Biochemist: The target is the molybdopterin synthase sulfur carrier subunit from Bacteroidota: MKVKVLYFGVTADITGKENEFIADVKDLKALTEILTSLYPGLRNANYRFAVNLKLIDDVNILSLKEDDEVALLPPFAGG

The starting binder is an antibody Fv, numbered sequentially along each chain: VH: QVQLVQSGAEVKKPGSSVKVSCKASGGIFRNYIYSWVRQAPGQGLEWMGWIFLLVDKTHYAQKFQGRVTITADESTSTAYMELSSLRSEDTAVYYCARIDDDSAYWGQGTLVTVSS VL: DIQMTQSPSSLSASVGDRVTITCRASQGVYSVLNWYQQKPGKAPKLLIYDATSLQSGVPSRFSGSGSGTDFTLTISSLQPEDFATYYCQQLGKDSYTFGQGTKVEIK

Here is the predicted structure of the unmutated complex.
Amino acid sequence: MKVKVLYFGVTADITGKENEFIADVKDLKALTEILTSLYPGLRNANYRFAVNLKLIDDVNILSLKEDDEVALLPPFAGG
Amino acid sequence: QVQLVQSGAEVKKPGSSVKVSCKASGGIFRNYIYSWVRQAPGQGLEWMGWIFLLVDKTHYAQKFQGRVTITADESTSTAYMELSSLRSEDTAVYYCARIDDDSAYWGQGTLVTVSS
Amino acid sequence: DIQMTQSPSSLSASVGDRVTITCRASQGVYSVLNWYQQKPGKAPKLLIYDATSLQSGVPSRFSGSGSGTDFTLTISSLQPEDFATYYCQQLGKDSYTFGQGTKVEIK
Repeated sequence: MKVKVLYFGVTADITGKENEFIADVKDLKALTEILTSLYPGLRNANYRFAVNLKLIDDVNILSLKEDDEVALLPPFAGG
Repeated sequence: QVQLVQSGAEVKKPGSSVKVSCKASGGIFRNYIYSWVRQAPGQGLEWMGWIFLLVDKTHYAQKFQGRVTITADESTSTAYMELSSLRSEDTAVYYCARIDDDSAYWGQGTLVTVSS
Repeated sequence: DIQMTQSPSSLSASVGDRVTITCRASQGVYSVLNWYQQKPGKAPKLLIYDATSLQSGVPSRFSGSGSGTDFTLTISSLQPEDFATYYCQQLGKDSYTFGQGTKVEIK
């Protein structure tokens, strides 16, 4: 099972990528742990998750399925 | 206890390849990122790349892209680094390392000598 | 790949001196910066992680400071066992670049 992870702004700067596939990930909590292991700079970065264009409020409870798209969105300057 | 044990010293001719092994203990092997770092005589530390078997990913320093291949075998808990097209400048001690958020574990180092 | 520049490349000091070593990154590294001590013939030893956090078992005379691109390792009162080479390493970006090292020698 794999998901596509998309990076924007500060998260693209940290990872050096616009996107990548991550295999063997069952939920957003596990994905967060994998990404912060791969890219330790994410521990200190401010961002939110969106899964299939829907912003996520609670990272700890969302299951992922095959081919989900997970975006790491930096804070919006709207305000 | 975390331990990283590397293969022994090697002498190679220019143009050949070397493959260094690093056997890890202490933890579930695939759950950690393993780096390779080299140090030429009298020189500084130079990061070469890492492997994260859990998600089947590798990343290489730009300097070594195209010459280095990092692999791992979960069944033996062993990481490997292969450096091809060896030159005399590749003479160095090669370390494997597991660098976690708050700790670092290093192998004993493997001397690779490239001589004509 | 990010460039990490240490200053000075070497220094001579006496036991009891305050020693400072700086490390500058070519780009921000989000404070994910380690400091290592290395003695001849041995693997590096982690002293400081995340720029300021002291590794377990490391004497309190070692401290780290800085953020963004500029980081400092300080030894408040140099001891005989502290004569070694020191390296910074950033892990805040996609490669784990080391500085070139700073050799601390006895005066």

Where do they meet?

Structural biologist: The modelled site is largely helical, including target V10, D13 and I14 and a stretch from I34 to N44, with strand residues E20 to A23 alongside. All structures and binding outcomes here are computer predictions, not measurements.

Biochemist: The first mutant is heavy-chain K57→P. What happens?

Structural biologist: The lysine lies against target E20 and forms a salt bridge with it. Proline is predicted to destabilize the complex. No reliable pose emerges, so blaming the lost charge pair is only an inference.

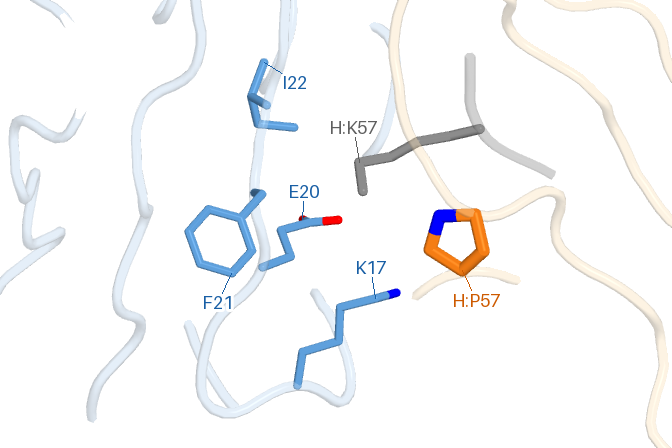
Heavy-chain K57→P overlaid on the earlier pose near target K17, E20, F21 and I22, with the old side chain gray, the new one orange and target residues blue. Dashes in these pictures mark polar contacts in a single prediction; the text follows the consensus of the predictions, so the two can differ.

Biochemist: What about light-chain G92→A?

Structural biologist: The glycine just grazes target I14 and G41. Predicted binding is sharply reduced. The mutant cannot be placed with confidence, and those faint contacts don't explain why a methyl group costs so much.

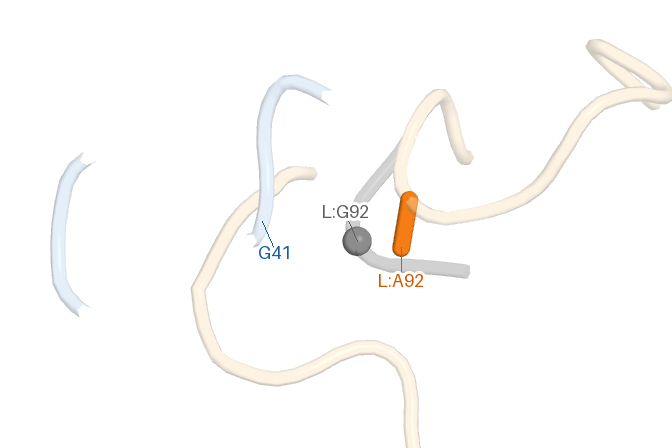
Light-chain G92→A beside target G41.

Biochemist: And heavy-chain L54→V?

Structural biologist: The leucine rests against target I34. Valine is expected to reduce affinity. Its position is uncertain, but a shorter, beta-branched side chain may not reach that hydrophobic partner.

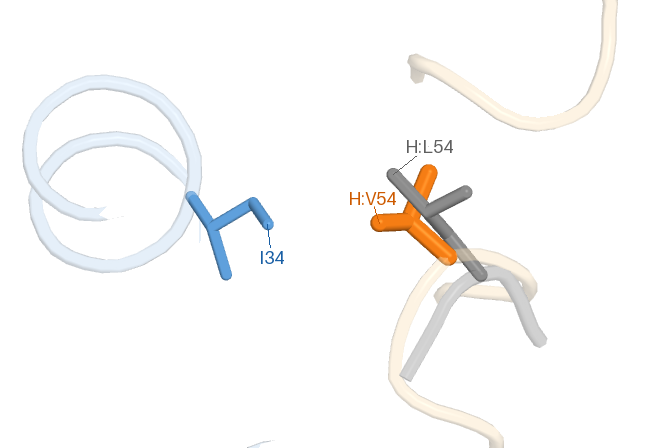
Heavy-chain L54→V with target I34.

Biochemist: How does light-chain V32→L/G92→Y/K93→Y fare?

Structural biologist: The valine contacts target P40, the glycine skims I14 and G41, and the lysine touches I14 and forms a salt bridge with D13. The combination is computed to be strongly unfavorable, with no dependable pose. Crowding or the lost charge could be responsible, but the changes can't be separated. The starting design remains the current lead.

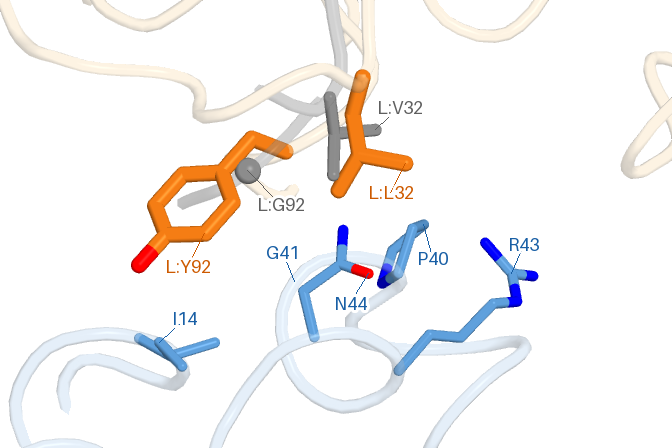
Light-chain V32→L/G92→Y among target I14, P40, G41, R43 and N44.

Biochemist: What about heavy-chain Y34→F/D100→S with light-chain G92→M?

Structural biologist: Neither heavy-chain residue touches the target consistently, and the glycine only brushes target I14 and G41. Predicted binding is improved, making this the current lead.

The methionine settles against target I14, while both changed heavy-chain positions still lack steady contacts. Heavy-chain D101 gains contact with target P40, and light-chain V32 with target G41. Light-chain D50 trades its salt bridge to target R43 for a hydrogen bond to target N44. Light-chain Y30 loses its backbone hydrogen bond with that asparagine, and light-chain K93 its packing against target D13. Flexible methionine may reach a surface that alanine cannot, though no mutant isolates its contribution.

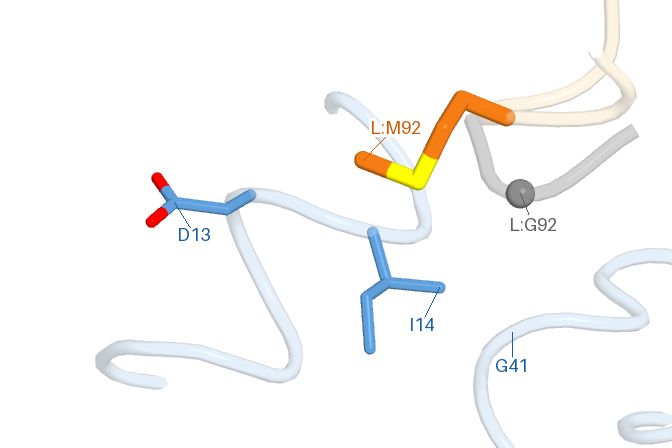
Light-chain G92→M with target D13, I14 and G41.

Biochemist: On that background, what does heavy-chain D102→A do?

Structural biologist: The aspartate forms a salt bridge with target R43. Predicted binding is essentially unchanged, and the change isn't kept. Alanine makes no lasting contact, so the bridge seems dispensable, perhaps because heavy-chain D101 also pairs with that arginine.

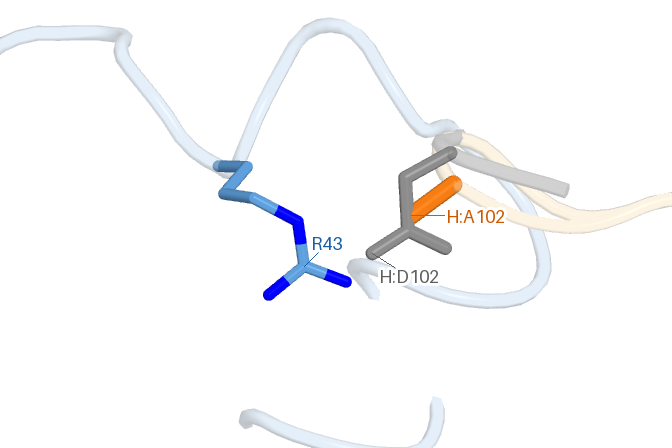
Heavy-chain D102→A near target R43.

Biochemist: And heavy-chain L54→Y/D101→W with light-chain Y30→L?

Structural biologist: The leucine meets target I34, and the aspartate touches target P40 and pairs with R43. The tyrosine covers target V10, D13 and I14, hydrogen-bonding to D13. This mutant is expected to reduce affinity greatly. Its pose is unresolved, but disturbing three separate patches, including a charge pair, could explain the result.

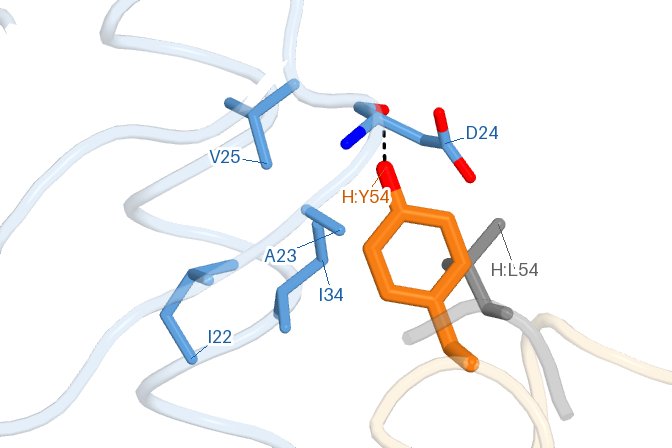
Heavy-chain L54→Y with target I22, A23, D24, V25 and I34.

Biochemist: What happens with heavy-chain F52→Q alone?

Structural biologist: The ring sits against target S37 and L38. Glutamine is predicted to destabilize the complex severely. No trustworthy pose results, but a polar amide is probably a poor substitute for an aromatic face on this helix.

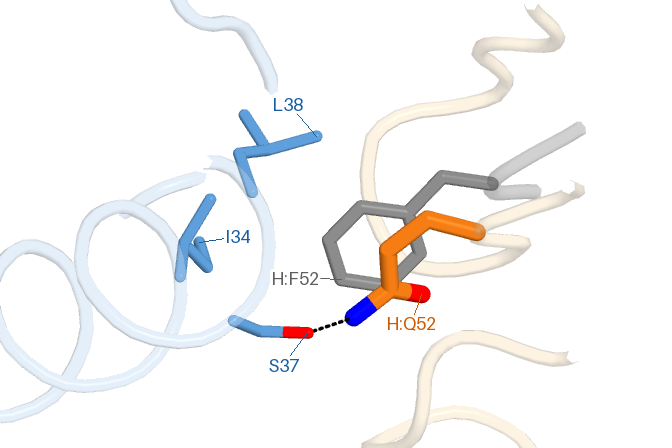
Heavy-chain F52→Q beside target I34, S37 and L38.

Biochemist: How about light-chain D94→G?

Structural biologist: The aspartate makes a salt bridge with target K17. The change is computed to be favorable and joins the current lead. Glycine lightly touches target I14, L38 and Y39. Meanwhile, light-chain Y96 loses its hydrogen bond to the backbone of target L38, and heavy-chain K57 now lies near the similarly charged target K17. These contacts don't explain the gain; glycine's backbone freedom might let the loop sit more comfortably.

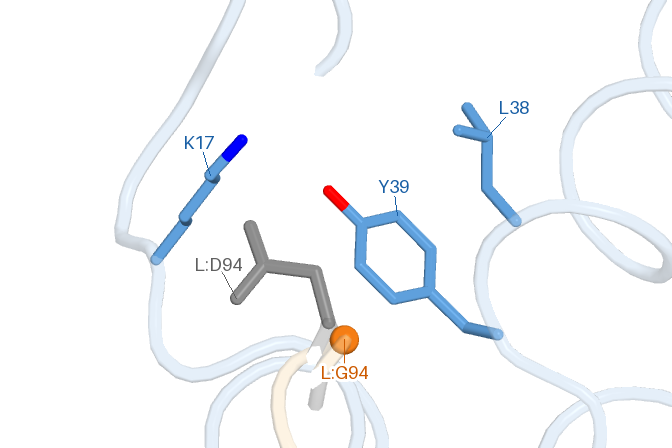
Light-chain D94→G with target K17, L38 and Y39.

Biochemist: What about heavy-chain I33→A with light-chain M92→Y/K93→Y?

Structural biologist: The isoleucine contacts target S37, and the methionine target D13 and I14. The lysine lies along target T15 and G16, its backbone hydrogen-bonded to that of target I14. Predicted binding is greatly reduced, and the new contacts are uncertain. Both mutants with this tyrosine pair fare poorly, suggesting that the rings crowd the loop, although each carries another change.

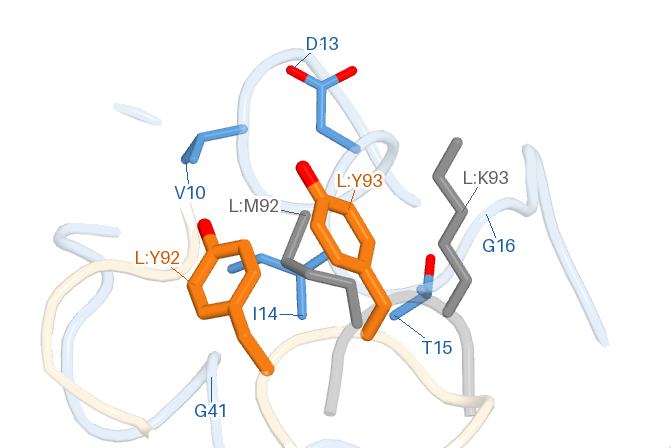
Light-chain M92→Y/K93→Y among target V10, D13, I14, T15, G16 and G41.

Biochemist: And heavy-chain I33→V/W50→V with light-chain D50→T?

Structural biologist: In order, the old residues touch target S37, rest on L38 and hydrogen-bond to N44. The set is computed to be unfavorable. Heavy-chain V33 still reaches target S37, but heavy-chain V50 has no steady partner, and light-chain T50 hardly reaches target N44. Light-chain Y96 gains contact with target P40. Losing tryptophan's broad cover of target L38 is a plausible cause, though not an isolated one.

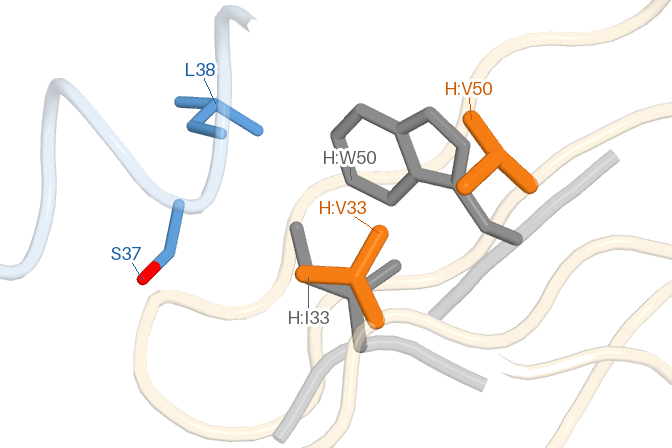
Heavy-chain I33→V/W50→V beside target S37 and L38.

Biochemist: What does light-chain G94→P do?

Structural biologist: The glycine makes glancing contact with target I14, L38 and Y39. Proline is expected to reduce affinity drastically. There is no convincing pose to inspect, but its rigid ring may forbid a loop shape that glycine adopts easily and aspartate less readily.

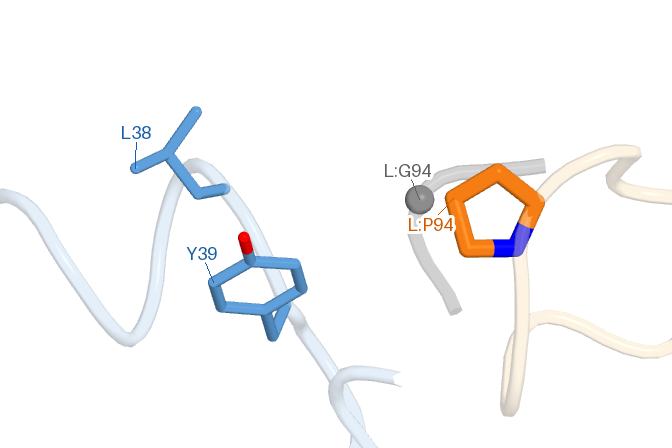
Light-chain G94→P near target L38 and Y39.

Biochemist: How does heavy-chain I33→T with light-chain Y30→F/D50→S fare?

Structural biologist: The isoleucine meets target S37, the tyrosine spans target V10, D13 and I14 with a hydrogen bond to D13, and the aspartate hydrogen-bonds to target N44. Predicted binding is about the same, so the current lead stays.

Phenylalanine keeps the ring contacts without the hydrogen bond, while threonine and serine only skim their partners. Heavy-chain F52 gains contact with target I34, and heavy-chain V55 and K57 with target L38. The ring may matter more than its hydroxyl, though those gains could mask losses.

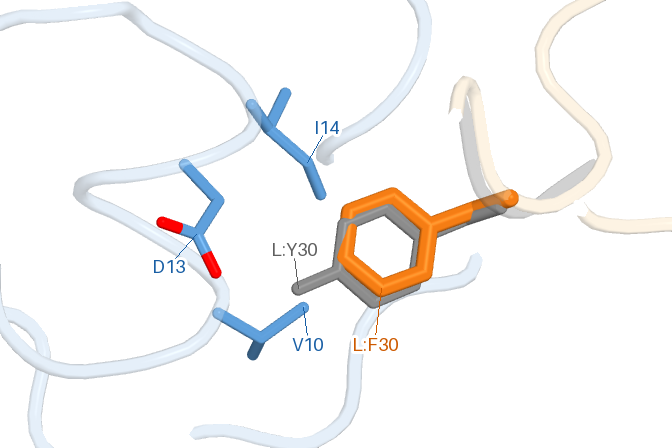
Light-chain Y30→F with target V10, D13 and I14.

Biochemist: What about heavy-chain F52→L/L54→E with light-chain V32→L?

Structural biologist: The phenylalanine lies on target S37 and L38, the leucine on target I34, and the valine on target G41. Together the changes are predicted to destabilize the complex substantially. Heavy-chain L52 retains only target L38, while the other new residues keep their predecessors' partners. Light-chain D50 loses its hydrogen bond to target N44, and light-chain L91 its contact with target P40. A carboxylate against hydrophobic target I34 and the missing ring are both likely costs.

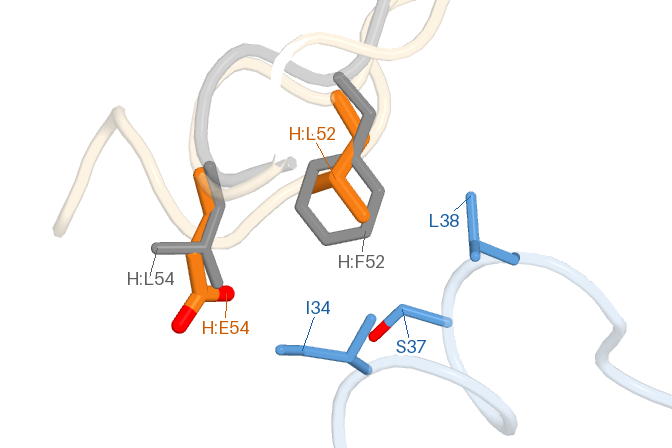
Heavy-chain F52→L/L54→E beside target I34, S37 and L38.

Biochemist: And heavy-chain K57→P, made on the current lead?

Structural biologist: Here the lysine pairs with target E20 but also sits near target K17. Proline is expected to enhance affinity, and it is kept. It makes no steady target contact itself. However, heavy-chain R30 gains a salt bridge with target D24, and heavy-chain L54 a backbone-to-backbone hydrogen bond with target A23. Heavy-chain F52 shifts from target S37 to I34, which heavy-chain V55 releases.

The same change is computed to be unfavorable in the starting design. Perhaps the difference is that it now relieves the repulsion that appears with light-chain D94→G, although the backgrounds differ elsewhere too.

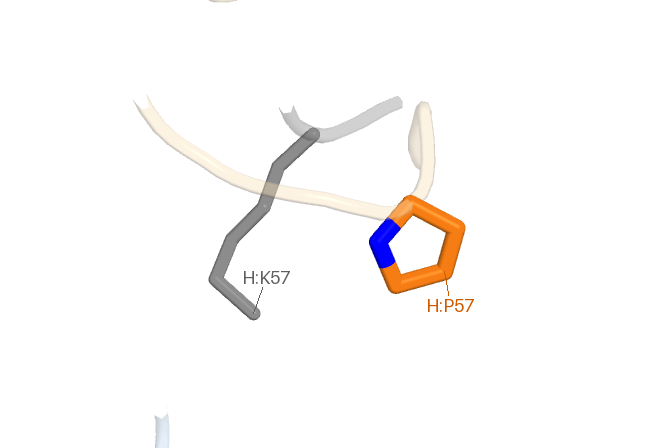
Heavy-chain K57→P, with the earlier binder overlaid on the new pose and no target residue near enough to draw.

Biochemist: Which design comes out best overall?

Structural biologist: The one carrying heavy-chain Y34→F/K57→P/D100→S and light-chain G92→M/D94→G. Its predicted binding is greatly improved over the start, and its interface is modelled with moderate confidence.

Its sequence is: VH: QVQLVQSGAEVKKPGSSVKVSCKASGGIFRNYIFSWVRQAPGQGLEWMGWIFLLVDPTHYAQKFQGRVTITADESTSTAYMELSSLRSEDTAVYYCARISDDSAYWGQGTLVTVSS VL: DIQMTQSPSSLSASVGDRVTITCRASQGVYSVLNWYQQKPGKAPKLLIYDATSLQSGVPSRFSGSGSGTDFTLTISSLQPEDFATYYCQQLMKGSYTFGQGTKVEIK

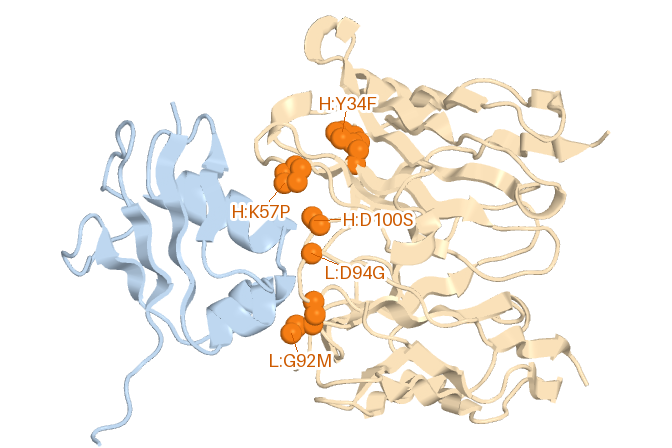
The whole final complex, with the target pale blue, the binder pale orange and side chains that differ from the start as orange spheres.

Biochemist: So what does this target want from a binder?

Structural biologist: The predictions favor large hydrophobic side chains over target I34 and L38: phenylalanine at heavy-chain 52, leucine at 54 and, less directly supported, tryptophan at 50. Around target I14, they favor an aromatic ring at light-chain 30 and probably methionine at 92, with lysine at 93 pairing with target D13 and flexible glycine at light-chain 94. Light-chain V32 and L91 cover target P40. Acidic heavy-chain D101 and light-chain D50 meet target R43, although the latter acid appears replaceable.

They disfavor glutamine at heavy-chain 52 and valine at 54, alanine at light-chain 92 and proline at 94, and probably paired tyrosines at light-chain 92 and 93. Not every salt bridge appears worth keeping, and proline at heavy-chain 57 is favored only with the other retained changes in place.